Student: The target is a chorismate mutase domain-containing protein from Agaricomycetidae.

Target sequence: MAGFLVALRIIGLVPTIQFANGTTCCSSLDEIRVQLDIVDTQLLQLLSTRASYVREATRSKATVSDVNVPSRNEQVIQGAVDNAPSVHLPQIVAKTVYEGIINSSAILEECIVIQKAYAGNHQPV

Starting minibinder: SSAGLTEEEKEELTAVIKLTEKQIRKTKKLLKKAEENGDSESYIQQIKQQIINFKEIKAELERRLQ

The predicted pose of the binder on its target:
């Protein structure tokens, strides 16, 4: 722990964790785990919201070529990497996580296109 | 056409079949990783079922193309 925050507070506490905004929270591993559970719930909700927007965007796409936009995928990943320092996130973490998000979103989009073709590809025009 | 499919519809169906083949390959790789990682049996079974579903879809789409 760089700097002895314990000494500044005149309290013999366990080492504290530095947040992105320079604040600290926690005096025990149990307290940290509670906060991680809260954060993970919020992450899951955000991923659900993101998936909902991906589904909405894909509903308007009629063909396979409409969902294969590798340049957009690269832009989103690079944007997360470029913005990661502004929230004190290591760029390697941003890259790894967003690659997973984008790859799984592409799978979701492709599944929707396949299912639409299976359900309705036989209509006369 | 007597089959009821235009040439554009046949091209799109061919593209969807190719996409379904790609999804089968990706899902098989996911299965291998899940088994190597020791992921839950319920998760592994969901992946196996998805492979079955894609194979059934592919077969039906191929039938429509013929």
């Amino acid at each position: 722990m760089a700097g002895f925050l314990v000494a500044l507070r005149i309290i013999g506490l366990v080492p504290t964790i530095q947040f992105a905004n320079g604040t600290t929270c926690c005096s025990s591993l149990d307290e940290i785990r509670v906060q991680l559970d809260i954060v993970d719930t919020q992450l899951l909700q955000l991923l659900s919201t993101r998936a909902s927007y991906v589904r909405e965007a894909t509903r308007s796409k009629a063909t396979v070529s409409d969902v294969n936009v590798p340049s957009r995928n690269e832009q989103v990943i690079q944007g997360a990497v470029d913005n990661a320092p502004s929230v004190h996130l290591p760029q390697i973490v941003a890259k790894t996580v967003y690659e997973g998000i984008i790859n799984s979103s592409a799978i979701l989009e492709e599944c929707i296109v396949i299912q639409k073709a299976y359900a309705g590809n036989h209509q006369p025009v | 056409s007597s089959a009821g499919l235009t040439e554009e519809e046949k091209e799109e169906l061919t593209a969807v079949i190719k996409l379904t083949e790609k999804q089968i390959r990706k899902t098989k790789k996911l299965l291998k990783k899940a088994e190597e990682n020791g992921d839950s049996e319920s998760y592994i079974q969901q992946i196996k079922q998805q492979i079955i579903n894609f194979k059934e879809i592919k077969a039906e789409l191929e039938r429509r193309l013929q």

The structures and binding effects discussed here come from prediction, not measurement.

Is binding lost with I57L and E60D together?

Tutor: Yes, predicted binding declines sharply. In the binder's second helix, Ile57 rests against the target's Ile114 and Tyr118, and Glu60 also leans on Tyr118. Reshaping one and shortening the other may loosen that fit, but the variant has no reliable pose, and the pairing obscures each mutation's share.

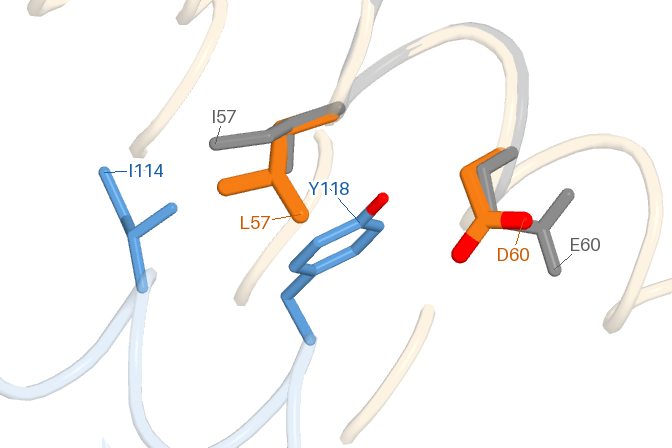
I57L and E60D overlaid on the incumbent's pose near Ile114 and Tyr118, with old side chains gray, new ones orange and target residues blue. Here and below, any dashes link polar atoms that lie close in one sampled model; the text follows the consensus of the predictions, so the two can differ.

Student: How does V16L alter the way the binder recognises the target?

Tutor: Predicted recognition worsens greatly. Val16, in the first helix, contacts the target's Ile114 and Ala117. Leucine is also hydrophobic, yet no convincing complex emerges. Its longer shape may fit poorly among these particular neighbours.

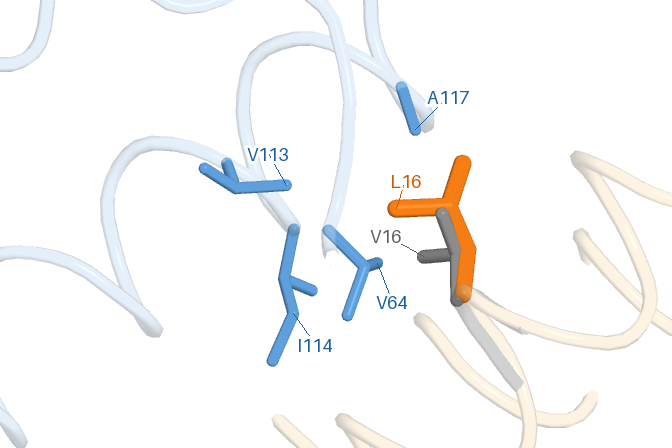
V16L overlaid on the incumbent's pose beside target Val64, Val113, Ile114 and Ala117.

Student: Is the K26V, F54N variant a downgrade from the incumbent?

Tutor: Yes, a large predicted downgrade, with no dependable placement. Binder Lys26 forms a salt bridge with target Glu110, and binder Phe54 covers target Cys111. Valine has no charge and asparagine is small and polar, so either loss could matter.

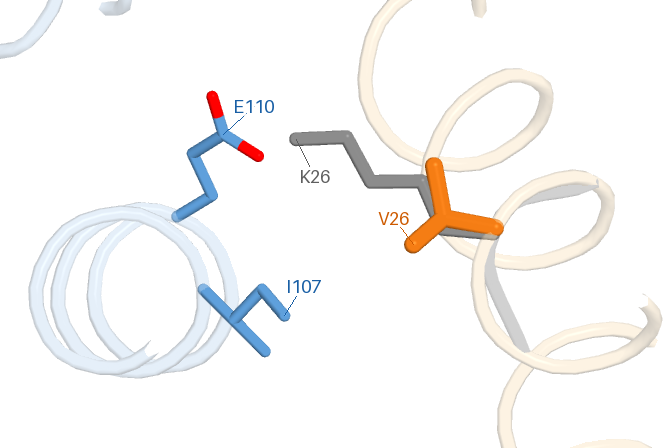
K26V overlaid on the incumbent's pose near target Ile107 and Glu110.

Student: Which way do E60M and R64K shift affinity?

Tutor: Downward; predicted affinity drops steeply, and the pose becomes uncertain. Besides Glu60's contact with target Tyr118, binder Arg64 hydrogen-bonds to the backbone of Ala117 and Tyr118 and lies against Tyr118 and His122. Lysine keeps the charge but offers fewer hydrogen-bond donors, though methionine could equally be responsible.

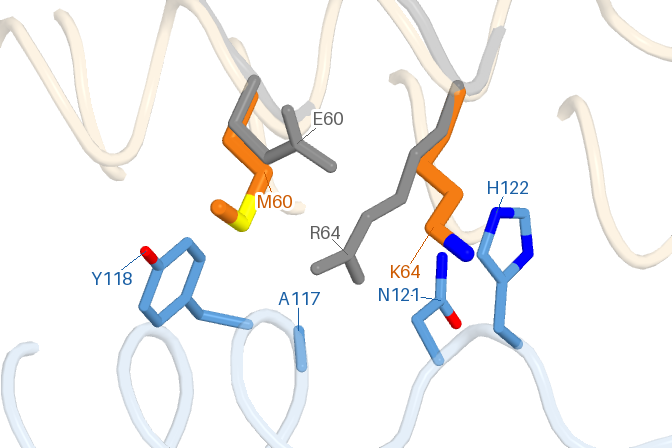
E60M and R64K overlaid on the incumbent's pose by target Ala117, Tyr118, Asn121 and His122.

Student: How does L19Y fare against the incumbent?

Tutor: It fares far worse in the prediction. Leu19, in the first helix, nestles among the target's Val64, Glu110 and Ile114. Tyrosine yields no trustworthy pose, suggesting that this spot resists a bulky side chain with a polar tip.

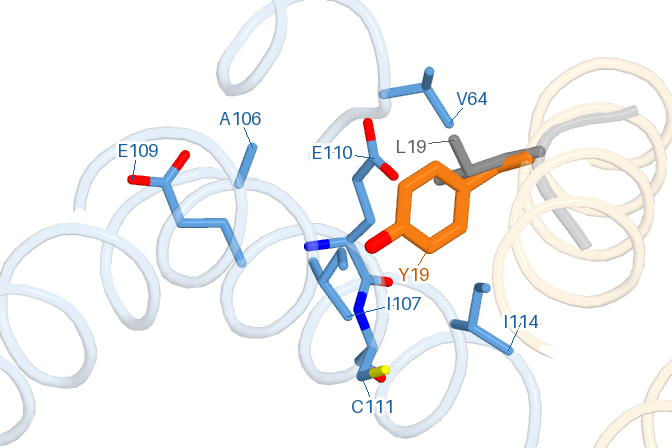
L19Y overlaid on the incumbent's pose, with target residues including Val64, Glu110 and Ile114.

Student: Is binding lost with L13I?

Tutor: Yes, predicted binding declines. Binder Leu13 only grazes target Asn121, and the isoleucine variant cannot be placed with confidence. So slight a contact does not explain the drop.

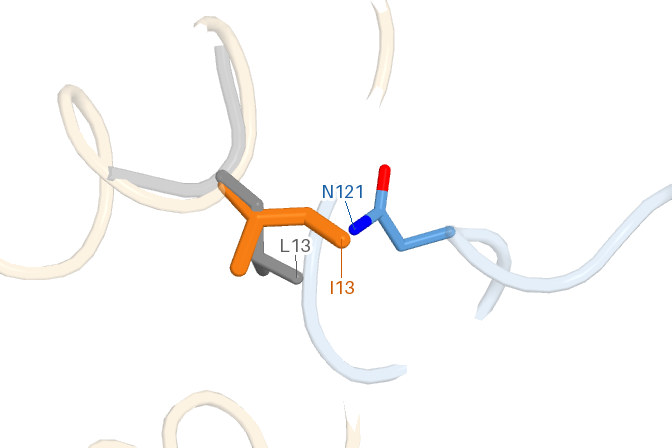
L13I overlaid on the incumbent's pose near target Asn121.

Student: How does L61V alter recognition?

Tutor: Modelled recognition worsens markedly, leaving no settled pose. Leu61, in the second helix, just brushes the target's Ala117 and Tyr118. Valine is shorter and less comfortable in a helix, so it may leave a gap or weaken the binder's own packing.

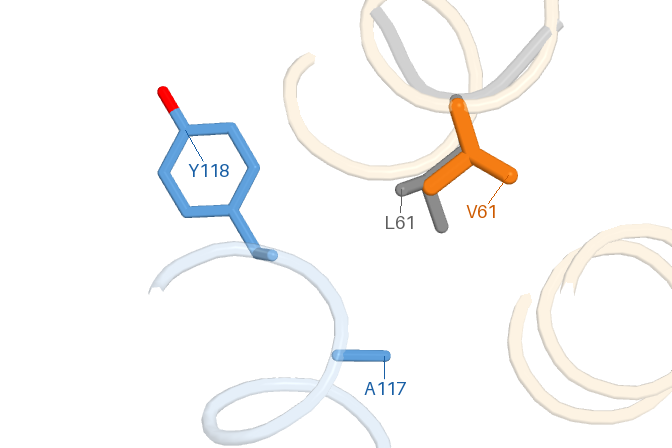
L61V overlaid on the incumbent's pose beside target Ala117 and Tyr118.

Student: Should E60D alone count as a downgrade?

Tutor: Yes, a predicted downgrade, though milder than with I57L alongside. The pose is again uncertain. Aspartate keeps the charge but is a carbon shorter, so Glu60's reach toward target Tyr118 may be what counts.

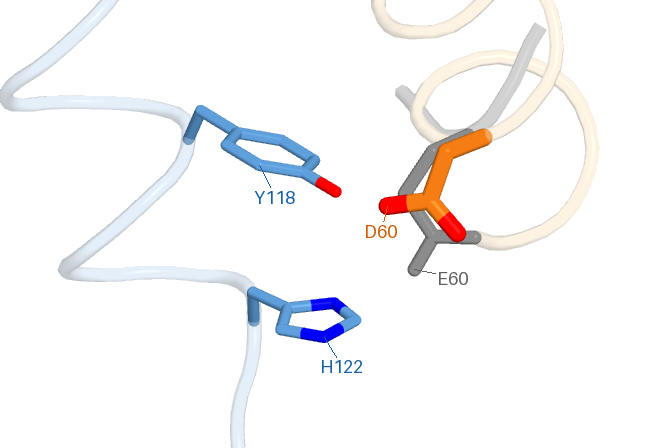
E60D with target Tyr118 and His122.

Student: Which way does L61K move affinity?

Tutor: Downward; affinity is expected to fall a long way, and no credible pose remains. Lysine puts a charge where Leu61 skims target Ala117 and Tyr118. Together with the valine result, this suggests the position needs hydrophobic bulk.

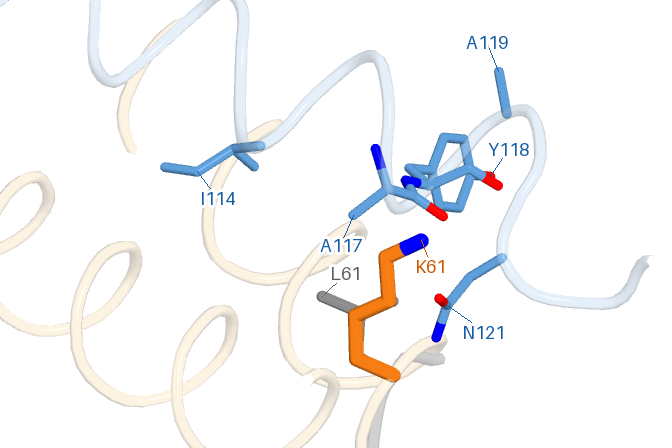
L61K overlaid on the incumbent's pose, with target residues including Ile114, Ala117 and Tyr118.

Student: How does the E12Q, Q50K variant fare?

Tutor: Much worse, as modelled, and without a reliable pose. Binder Glu12 lies against target Thr63 and hydrogen-bonds to the backbone of target Val64, while binder Gln50 scarcely meets Cys111. Neutral glutamine may accept that bond more weakly, but the added lysine cannot be excluded as the cause.

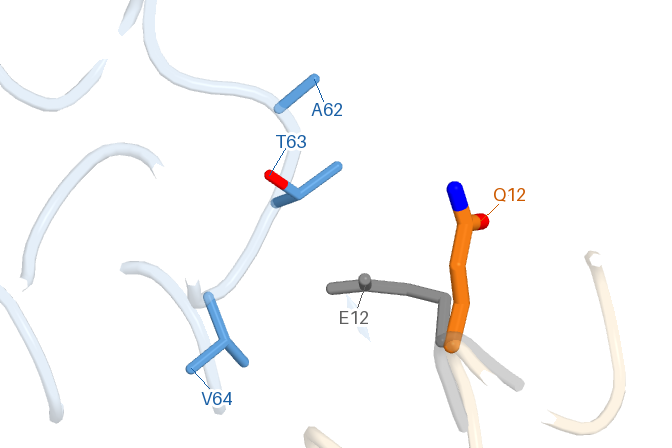
E12Q overlaid on the incumbent's pose near target Ala62, Thr63 and Val64.

Student: Is binding lost with L19R?

Tutor: Yes, computed binding declines heavily. Arginine could in principle pair with target Glu110, but no stable placement appears. Like tyrosine, it is larger and more polar than leucine, which probably suits the space by target Val64 and Ile114 poorly.

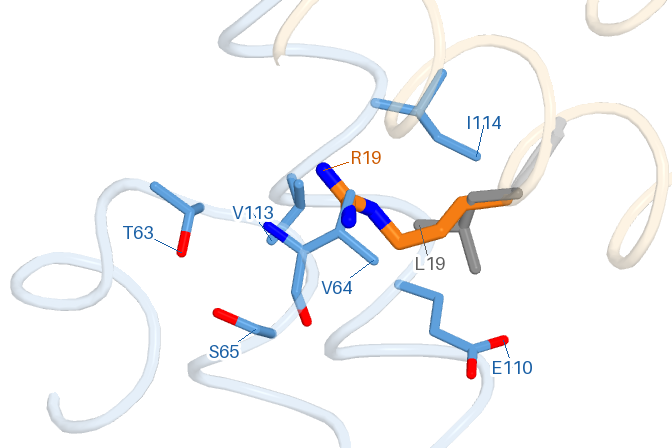
L19R overlaid on the incumbent's pose, with target residues including Val64, Glu110 and Ile114.

Student: How does Q23L alter recognition?

Tutor: Predicted recognition is essentially unchanged. Gln23, in the first helix, hydrogen-bonds to target Glu110 and touches Ile114. Leucine packs against both, but that bond disappears, as does binder Lys26's salt bridge to Glu110. Gains and losses may cancel, and the starting design remains the incumbent.

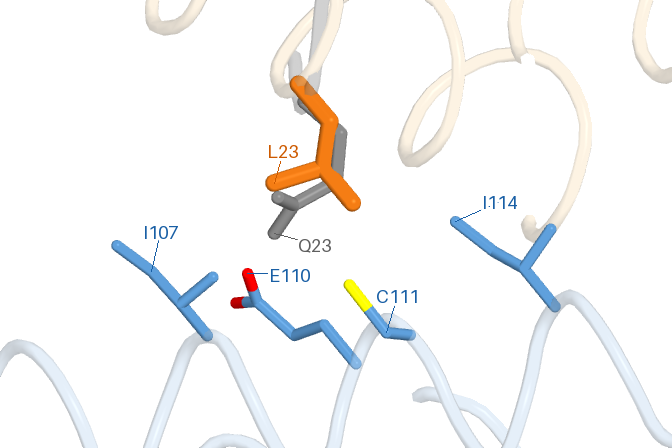
Q23L among target Ile107, Glu110, Cys111 and Ile114.

Student: Is T27F a downgrade?

Tutor: No, a predicted upgrade. Thr27, in the first helix, has no lasting target contact, whereas phenylalanine reaches the target's Ile107, plausibly extending the hydrophobic interface. Binder Gln23 also switches its hydrogen bond from Glu110 to the Ile107 backbone, and binder Phe54 gains contact with Ile114. This variant becomes the incumbent.

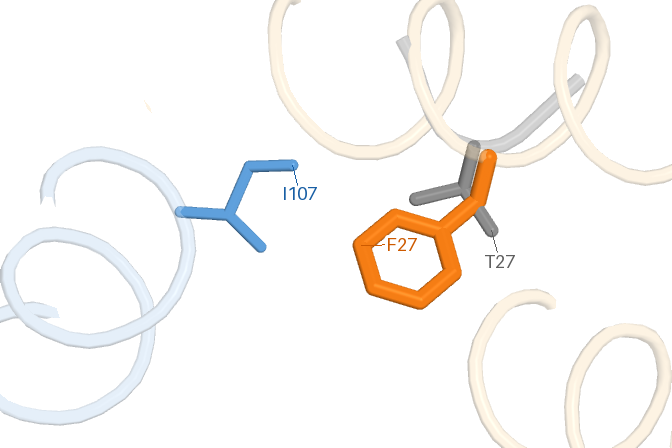
T27F beside target Ile107.

Student: Which way do E12D and K22F shift affinity?

Tutor: Downward; predicted affinity drops severely, with no dependable pose. Aspartate may be too short to keep Glu12's bond to the target's Val64 backbone. Phenylalanine removes the charge of binder Lys22, which here only brushes target Glu110. Their effects cannot be separated, and neither is kept.

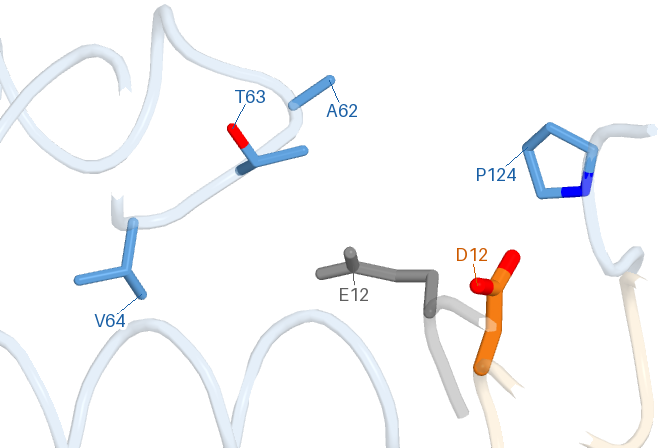
E12D with target Ala62, Thr63, Val64 and Pro124.

Student: How does Q23L fare with Phe27 in place?

Tutor: It fares better than the incumbent in the prediction, and is carried forward. Gln23 bonds to the target's Ile107 backbone and lies against Glu110 and Ile114; leucine packs against Glu110 and Cys111. With Phe27 present, glutamine has already given up its bond to Glu110, so a hydrophobic replacement may cost less than before.

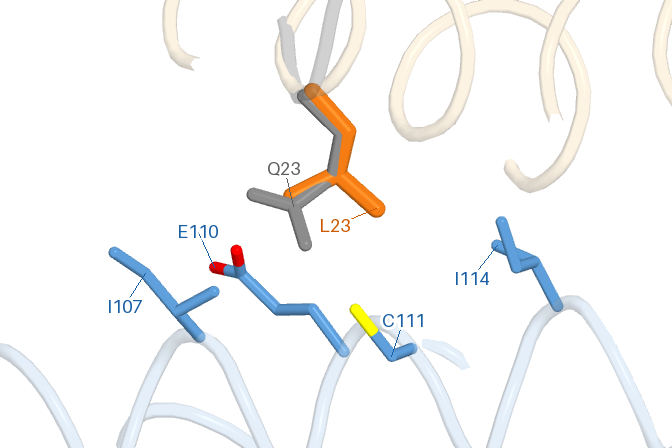
Q23L with target Ile107, Glu110, Cys111 and Ile114.

Student: Is binding lost with V16L and L61F?

Tutor: No, predicted binding strengthens, and both mutations stay. Leu16 touches the same target residues as Val16 does in the incumbent: Val64, Ile114 and Ala117. Where Leu61 only grazes Ala117 and Tyr118, Phe61 packs against them and Ile114. That fits a need for hydrophobic bulk, but neither mutation is isolated here. V16L alone does badly in the starting design, so its effect seems to depend on its surroundings.

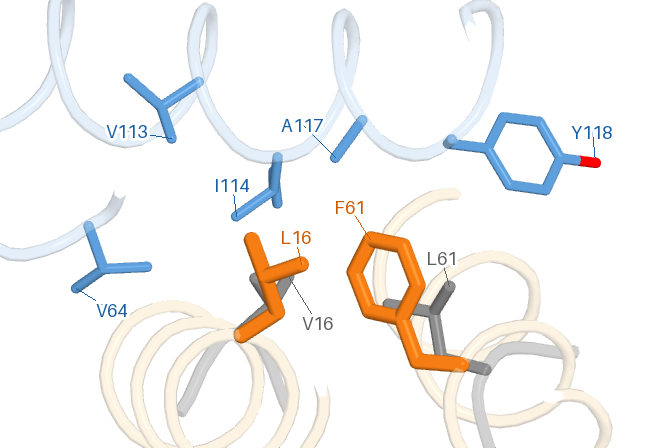
V16L and L61F with target Val64, Val113, Ile114, Ala117 and Tyr118.

Student: Which candidate is best overall?

Tutor: This last one, carrying V16L, Q23L, T27F and L61F. It is predicted to bind far better than the start, with a confidently modelled interface.

Final sequence: SSAGLTEEEKEELTALIKLTEKLIRKFKKLLKKAEENGDSESYIQQIKQQIINFKEIKAEFERRLQ

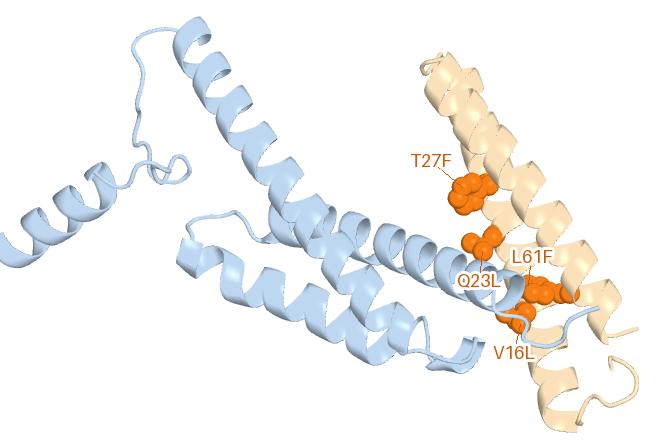
The final complex, with the target pale blue, the binder pale orange and side chains that differ from the start as orange spheres.

Student: What does this target want from a binder?

Tutor: The predictions favor hydrophobic cover along the target helix bearing Ile107, Cys111, Ile114, Ala117 and Tyr118, and over nearby Val64. On the binder, that means leucines at 16, 19 and 23, isoleucine at 57, and phenylalanines at 27, 54 and 61, with Ala15 against Val64 and Thr20 against Ile114. Leu16 and Leu23 appear in improved designs only alongside other mutations.

Around that patch, they favor long charged side chains on the binder: Lys22 and Lys26 pairing with target Glu110, Glu12 bonding to the target's Val64 backbone, Arg64 bonding to the backbone of Ala117 and Tyr118, and Glu60 resting on Tyr118. Of these, only Glu60 is tested alone.

They disfavor larger, more polar residues at binder position 19, small or charged ones at 61, and even conservative swaps such as E60D and L13I.